A tyrosine on a helix of the target, the ribonuclease P protein component of a Marinimicrobia bacterium, marks the site where a 120-residue nanobody (VHH) is modelled to bind. The site also takes in the target's N-terminus and a nearby strand and loop. All structures and effects described here come from computation, and none has been measured experimentally.

Target sequence: MKYSLSSADFKYVYSNSKSLLIQEIRYYYLKDQNPQLGFIVSRKYGNSVERNLFKRRCRHKFYELIKNGFPYSIIIKPKAQNIDWNIIKSSLESLNAEIT

Starting binder sequence: EVQLVESGGGLVQPGGSLRLSCTTSTSLSSIDLIGWYRQAPGKQRELVASIFKNGELFYADSMKGRFTISRDNARNTVFLEMNNLTTEDTAVYYCNAGILTSSRYLKRYWGQGTQVTVSS

Residues are numbered sequentially along each chain, without an antibody numbering scheme. The tyrosine is target Y12, and each of the binder's complementarity-determining regions (CDRs) reaches it. Every design is made from the parent sequence, the best one so far, which is initially the starting binder.

## Design 1: positions 58 and 108

The binder takes F to L at position 58 in CDR2 and R to I at position 108 in CDR3. F58 rests against target S7, A8 and K11, while R108 forms salt bridges with target D9 and D32 and contacts Q33 and N34. Once these substitutions are made, the predicted interaction is severely undermined. No reliable complex emerges, plausibly because isoleucine cannot pair with the acidic residues, although neither substitution is isolated.

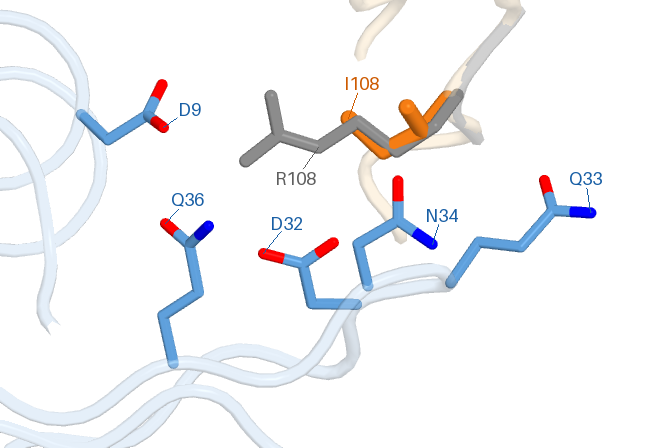
R to I at position 108, overlaid on the parent pose, with the old side chain gray, the new one orange and target D9, D32, Q33, N34 and Q36 blue. The close-ups each come from a single predicted structure, whose polar contacts are dashed; a bond that most other predictions lack is treated as absent in the text.

## Design 2: position 108

R to T at position 108 changes only the partner of target D9 and D32. Given this substitution, predicted binding drops sharply. The binder cannot be placed with confidence, which suggests that a short, neutral side chain cannot replace arginine's reach and charge.

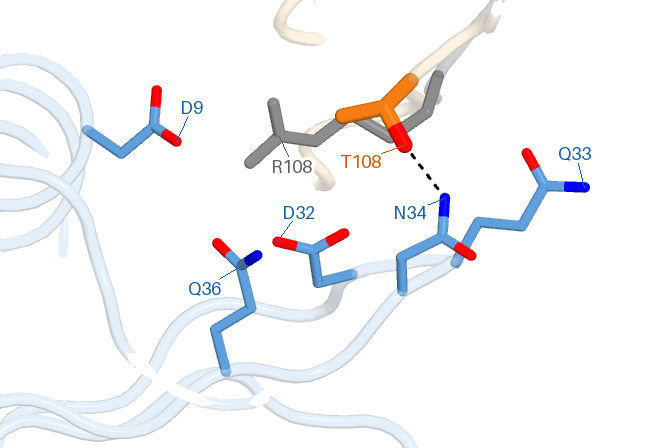
R to T at position 108, with target D9, D32, Q33, N34 and Q36.

## Design 3: position 100

L to F at position 100 alters a CDR3 residue that grazes target Y12, N16 and L30. If tested, this design should come out far behind the parent sequence. Its pose is uncertain; the space beside target Y12 may be too tight for a rigid ring.

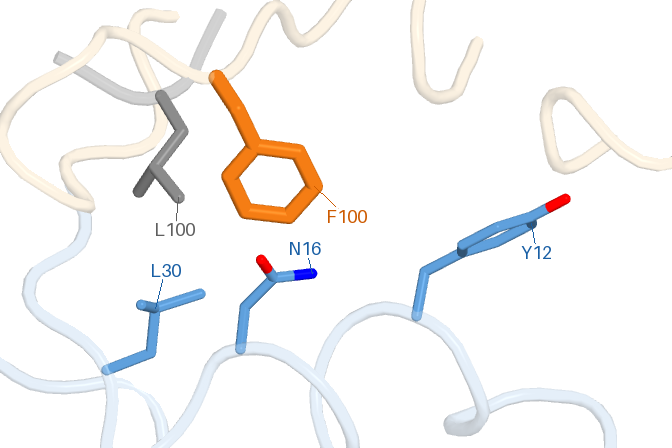
L to F at position 100, with target Y12, N16 and L30.

## Design 4: positions 52 and 106

F to L at position 52 in CDR2 accompanies L to G at position 106 in CDR3. F52 covers target A8, K11 and Y12. L106 lies against target Y12, L30 and D32, and its backbone hydrogen-bonds to that of target K31 and Q33. The pair is expected to lower affinity greatly. No dependable pose results. Both substitutions remove nonpolar surface, and glycine may also loosen the backbone pairing.

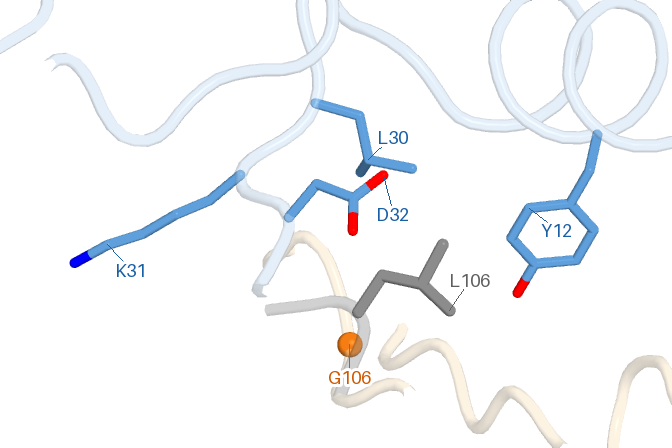
L to G at position 106, overlaid on the parent pose, with target Y12, L30, K31 and D32.

## Design 5: positions 106 and 108

L to H at position 106 and R to L at position 108 alter the residues facing target Y12 and L30, and target D9 and D32, respectively. With both introduced, predicted affinity falls steeply. The binding geometry is unresolved. Losing arginine may be enough, as in design 2, so the effect of histidine is unknown.

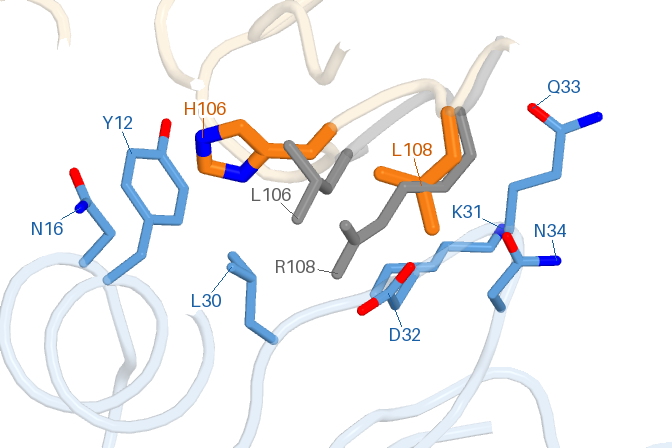
L to H at position 106 and R to L at position 108, overlaid on the parent pose, with target Y12, N16 and L30 through N34.

## Design 6: positions 52 and 108

F to R at position 52 replaces the ring on target A8, K11 and Y12, and R to S at position 108 replaces the partner of target D9 and D32. This binder is predicted to engage the target far less tightly than the parent sequence does. It has no trustworthy pose. Serine cannot form salt bridges and the new arginine may repel target K11, so either could be responsible.

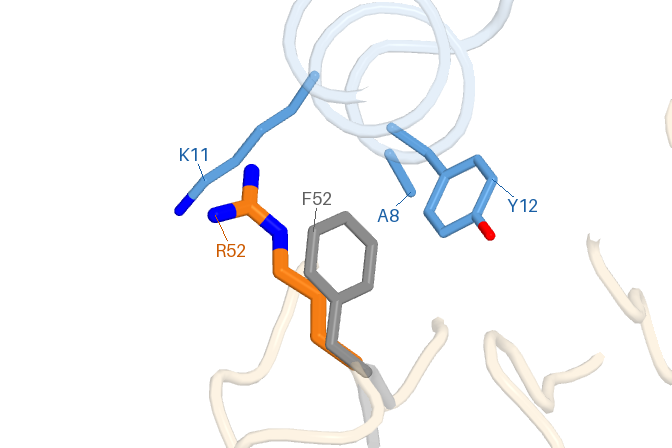
F to R at position 52, overlaid on the parent pose, with target A8, K11 and Y12.

## Design 7: position 50

S to N at position 50 enlarges a CDR2 residue in slight contact with target A8. Once it is made, the modelled interaction is greatly weakened. N50 brushes target D9, and binder framework residue Q44 loses its hydrogen bonds to the backbone of target M1 and K2. Binder E56, L100 and W110 gain packing, however, and the contacts do not readily explain so large a loss.

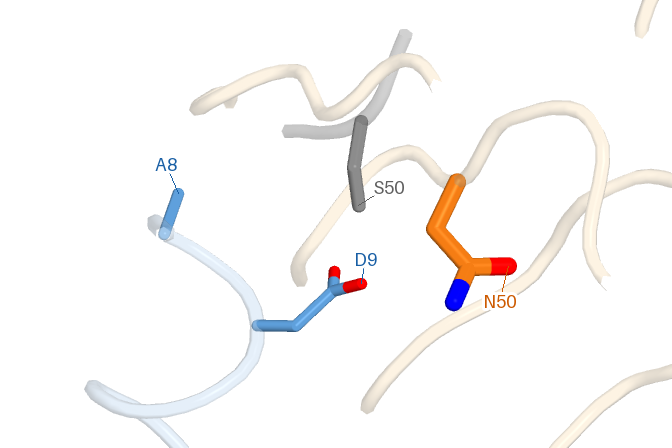
S to N at position 50, with target A8 and D9.

## Design 8: positions 56 and 105

E to Y at position 56 in CDR2 comes with Y to N at position 105 in CDR3. E56 forms a salt bridge with target K11, and Y105 lies along target K31, D32 and Q33. Given both substitutions, computed binding drops markedly. No clear pose is found, and the missing charge pair, reduced packing or both may be the cause.

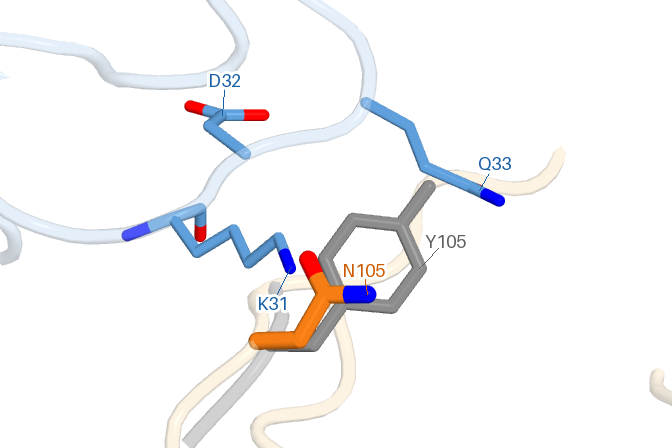
Y to N at position 105, with target K31, D32 and Q33.

## Design 9: positions 52 and 58

F to Y at position 52 and F to D at position 58 alter the rings that together cover target S7, A8, K11 and Y12. If tested, this design should trail the parent sequence by a wide margin. Y52 keeps its packing, and both new residues hydrogen-bond to the backbone of target A8. D58 also bonds to target S7 but leaves K11, and binder Q44 loses its N-terminal hydrogen bonds. The new bonds probably do not repay the cost of stripping water from polar groups.

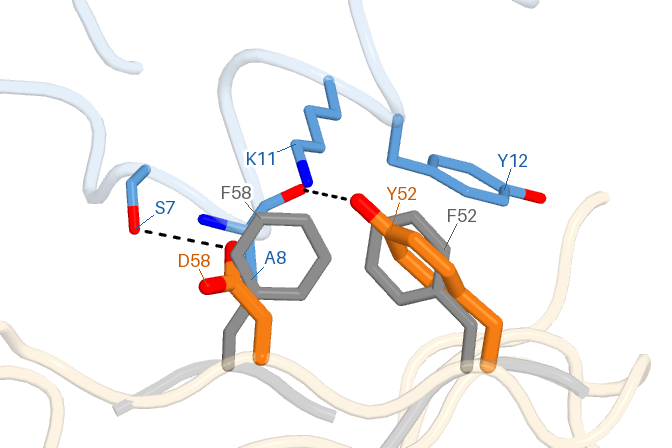
F to Y at position 52 and F to D at position 58, with target S7, A8, K11 and Y12.

## Design 10: position 33

L to E at position 33 changes a CDR1 residue that leans on target Y12. The substitution is expected to lower affinity substantially. The complex is no longer reliably modelled, perhaps because a negative charge replaces a nonpolar contact close to target D9.

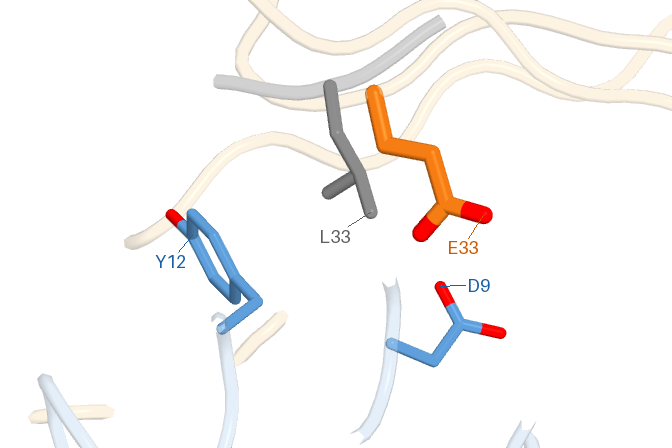
L to E at position 33, with target D9 and Y12.

## Design 11: positions 32 and 105

D to E at position 32 in CDR1 is combined with Y to V at position 105. Binder D32 hydrogen-bonds to target Y12, and Y105 contacts target K31, D32 and Q33. With these introduced, predicted affinity rises, and the design becomes the parent sequence. Both new residues keep their predecessors' contacts. Binder L33 and L47 gain packing against target A8, and binder Y37 exchanges a hydrogen bond to target D9 for contact with S6, while Q44 loses some hold on the target's N-terminus. A small reseating may underlie the gain, which cannot be credited to either substitution alone.

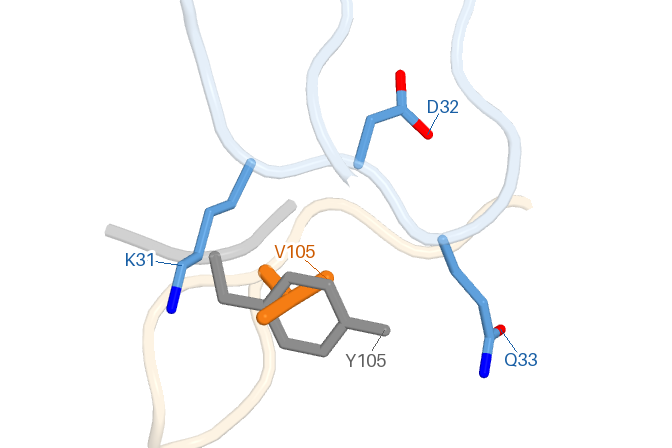
Y to V at position 105, with target K31, D32 and Q33.

## Design 12: positions 32 and 56

E to D at position 32 and E to D at position 56 shorten the partners of target Y12 and K11, respectively. The binder bearing both is predicted to engage much less tightly than the parent sequence. Its placement is uncertain. Because aspartate at position 32 reaches target Y12 in the starting binder, a failure of D56 to reach target K11 is the likelier cause, though it is not isolated.

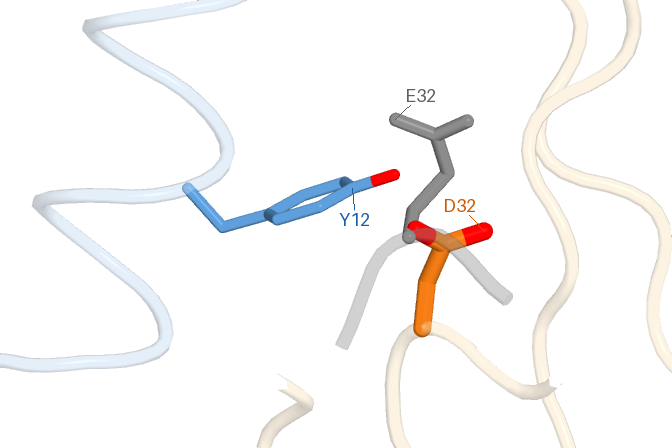
E to D at position 32, with target Y12.

## Design 13: position 107

K to E at position 107 reverses the charge of a CDR3 residue touching target Q33. Once it is made, the predicted interaction is about preserved, and the parent sequence is retained. E107 makes the same contact, suggesting that charge matters little here.

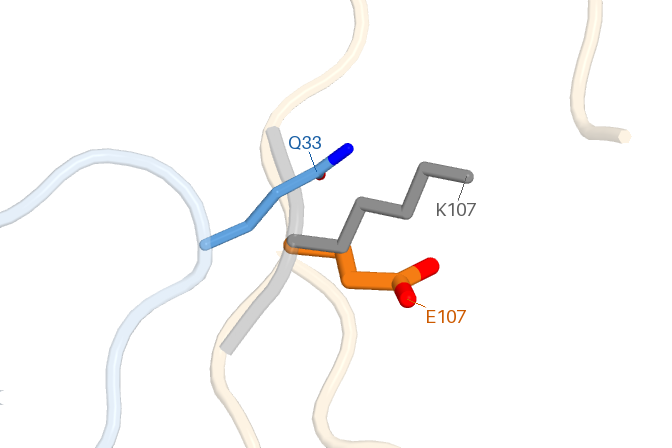
K to E at position 107, with target Q33.

## Design 14: position 50

S to N at position 50 is now made in the parent sequence carrying E32 and V105, where serine still only skims target A8. Given this substitution, predicted binding again drops sharply. This time no convincing pose remains. Losses in both backgrounds suggest that there is room for only a small side chain.

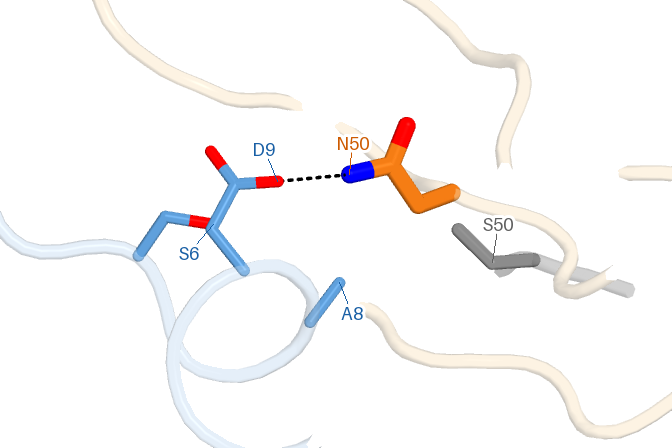
S to N at position 50, with target S6, A8 and D9.

## Design 15: position 108

R to N at position 108 replaces an arginine that bridges target D9 and D32 and now hydrogen-bonds to the backbone of target N34. If tested, this design should fall far short of the parent sequence. Its pose is undefined, and a short, neutral amide appears unable to satisfy the acidic pair.

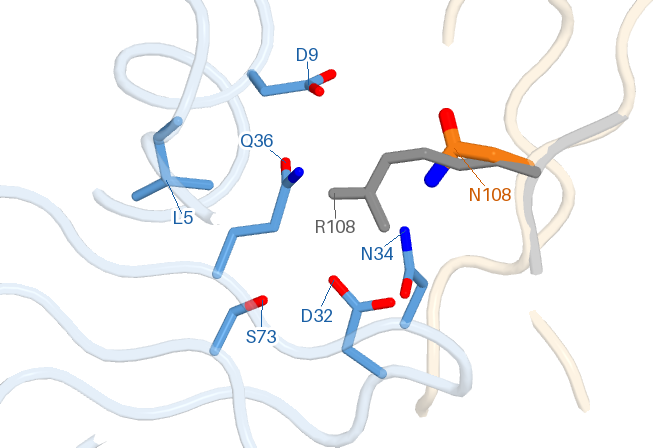
R to N at position 108, overlaid on the parent pose, with target L5, D9, D32, N34, Q36 and S73.

## Design 16: position 106

L to Y at position 106 puts a ring where leucine meets target Y12, L30 and D32. The substitution is expected to raise affinity and is carried forward. Y106 keeps that packing and the backbone bonds to target K31 and Q33, and adds a hydrogen bond to target D9. Binder L33 moves from target Y12 to D9, and F52 leaves target A8. Tyrosine probably helps by adding a polar bond while still covering the nonpolar patch.

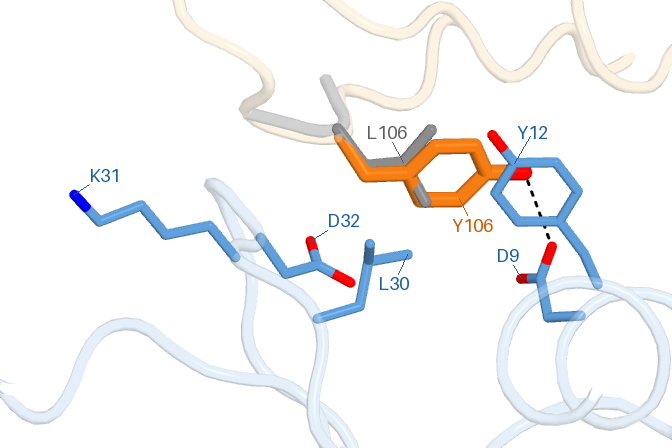
L to Y at position 106, with target D9, Y12, L30, K31 and D32.

## Design 17: positions 58 and 108

F to W at position 58 enlarges the ring on target S7, A8 and K11. R to K at position 108 changes the residue bonded to target D9, D32, N34 and now Q36. With both introduced, computed affinity falls heavily. W58 retains only target S7, K108 only target D9, and binder F52 loses target Y12. Tryptophan may fit poorly, and lysine lacks arginine's broad array of hydrogen-bond donors, but their effects are not separated.

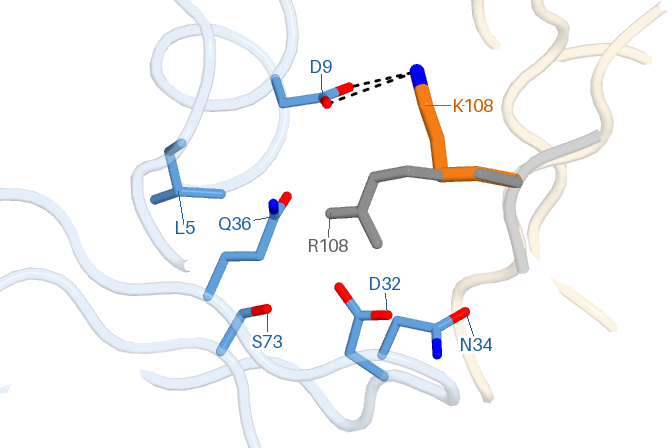
R to K at position 108, with target L5, D9, D32, N34, Q36 and S73.

## Design 18: position 52

F to N at position 52 replaces the ring lying against target K11 and Y12. This binder is predicted to engage less tightly than the parent sequence. N52 makes no consistent target contact, binder E32 loses its hydrogen bond to target Y12, and F58 loses target S7. The ring therefore seems to support its neighbours as well as cover the helix.

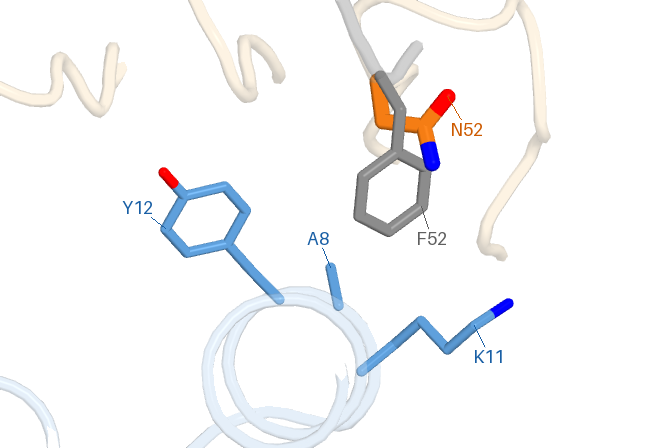
F to N at position 52, with target A8, K11 and Y12.

## Design 19: positions 32 and 58

E to D at position 32 shortens the hydrogen-bond partner of target Y12, and F to M at position 58 replaces the ring on target S7, A8 and K11. Once both are made, the predicted interaction is strengthened, and both are kept. Each position retains its contacts. Binder L33 returns from target D9 to Y12, F52 regains target A8 and Q44 rests on target M1, while V105 loses target Q33. Flexible methionine may let CDR2 settle against the helix, although position 32 may also contribute.

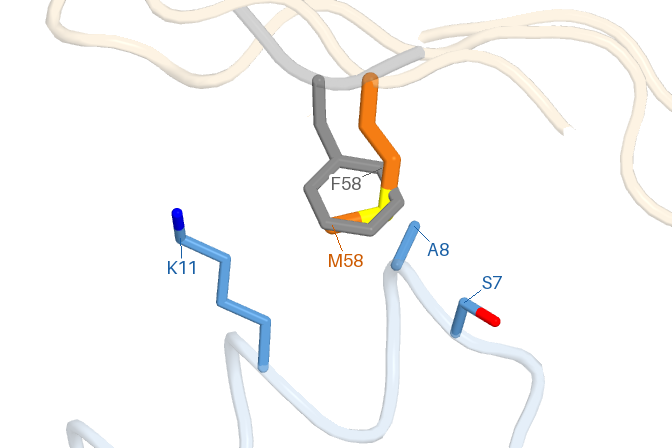
F to M at position 58, with target S7, A8 and K11.

## The resulting binder

Design 19 is the best overall, with a confidently modelled interface and predicted binding far better than at the start. Its net substitutions are F to M at position 58, Y to V at position 105 and L to Y at position 106.

Final binder sequence: EVQLVESGGGLVQPGGSLRLSCTTSTSLSSIDLIGWYRQAPGKQRELVASIFKNGELMYADSMKGRFTISRDNARNTVFLEMNNLTTEDTAVYYCNAGILTSSRVYKRYWGQGTQVTVSS

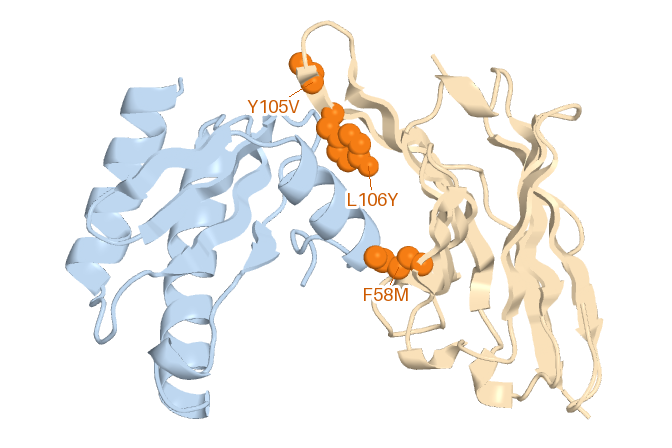
The final complex, with the target pale blue, the binder pale orange and the side chains that differ from the start as orange spheres.

## What the predictions favor

In CDR3, the predictions favor arginine at position 108, spanning target D9 and D32; every design replacing it fares far worse. Position 106 suits a large side chain against target Y12 and L30, preferably tyrosine, which also reaches target D9. Valine suffices at position 105, and position 107 accepts lysine or glutamate.

Along the target helix, the favored binder presents nonpolar L33, F52 and M58 to target S7, A8, K11 and Y12. Acidic residues flank them: aspartate or glutamate at position 32 bonds to target Y12, and glutamate at position 56 pairs with target K11. The preferences at positions 32, 56, 58 and 105 rest on combined substitutions and are less certain.

The predictions disfavor polar or charged replacements in this nonpolar group, even ones that add hydrogen bonds. They also disfavor added bulk at binder S50 and L100, where light contact with the target does not appear to mean spare room.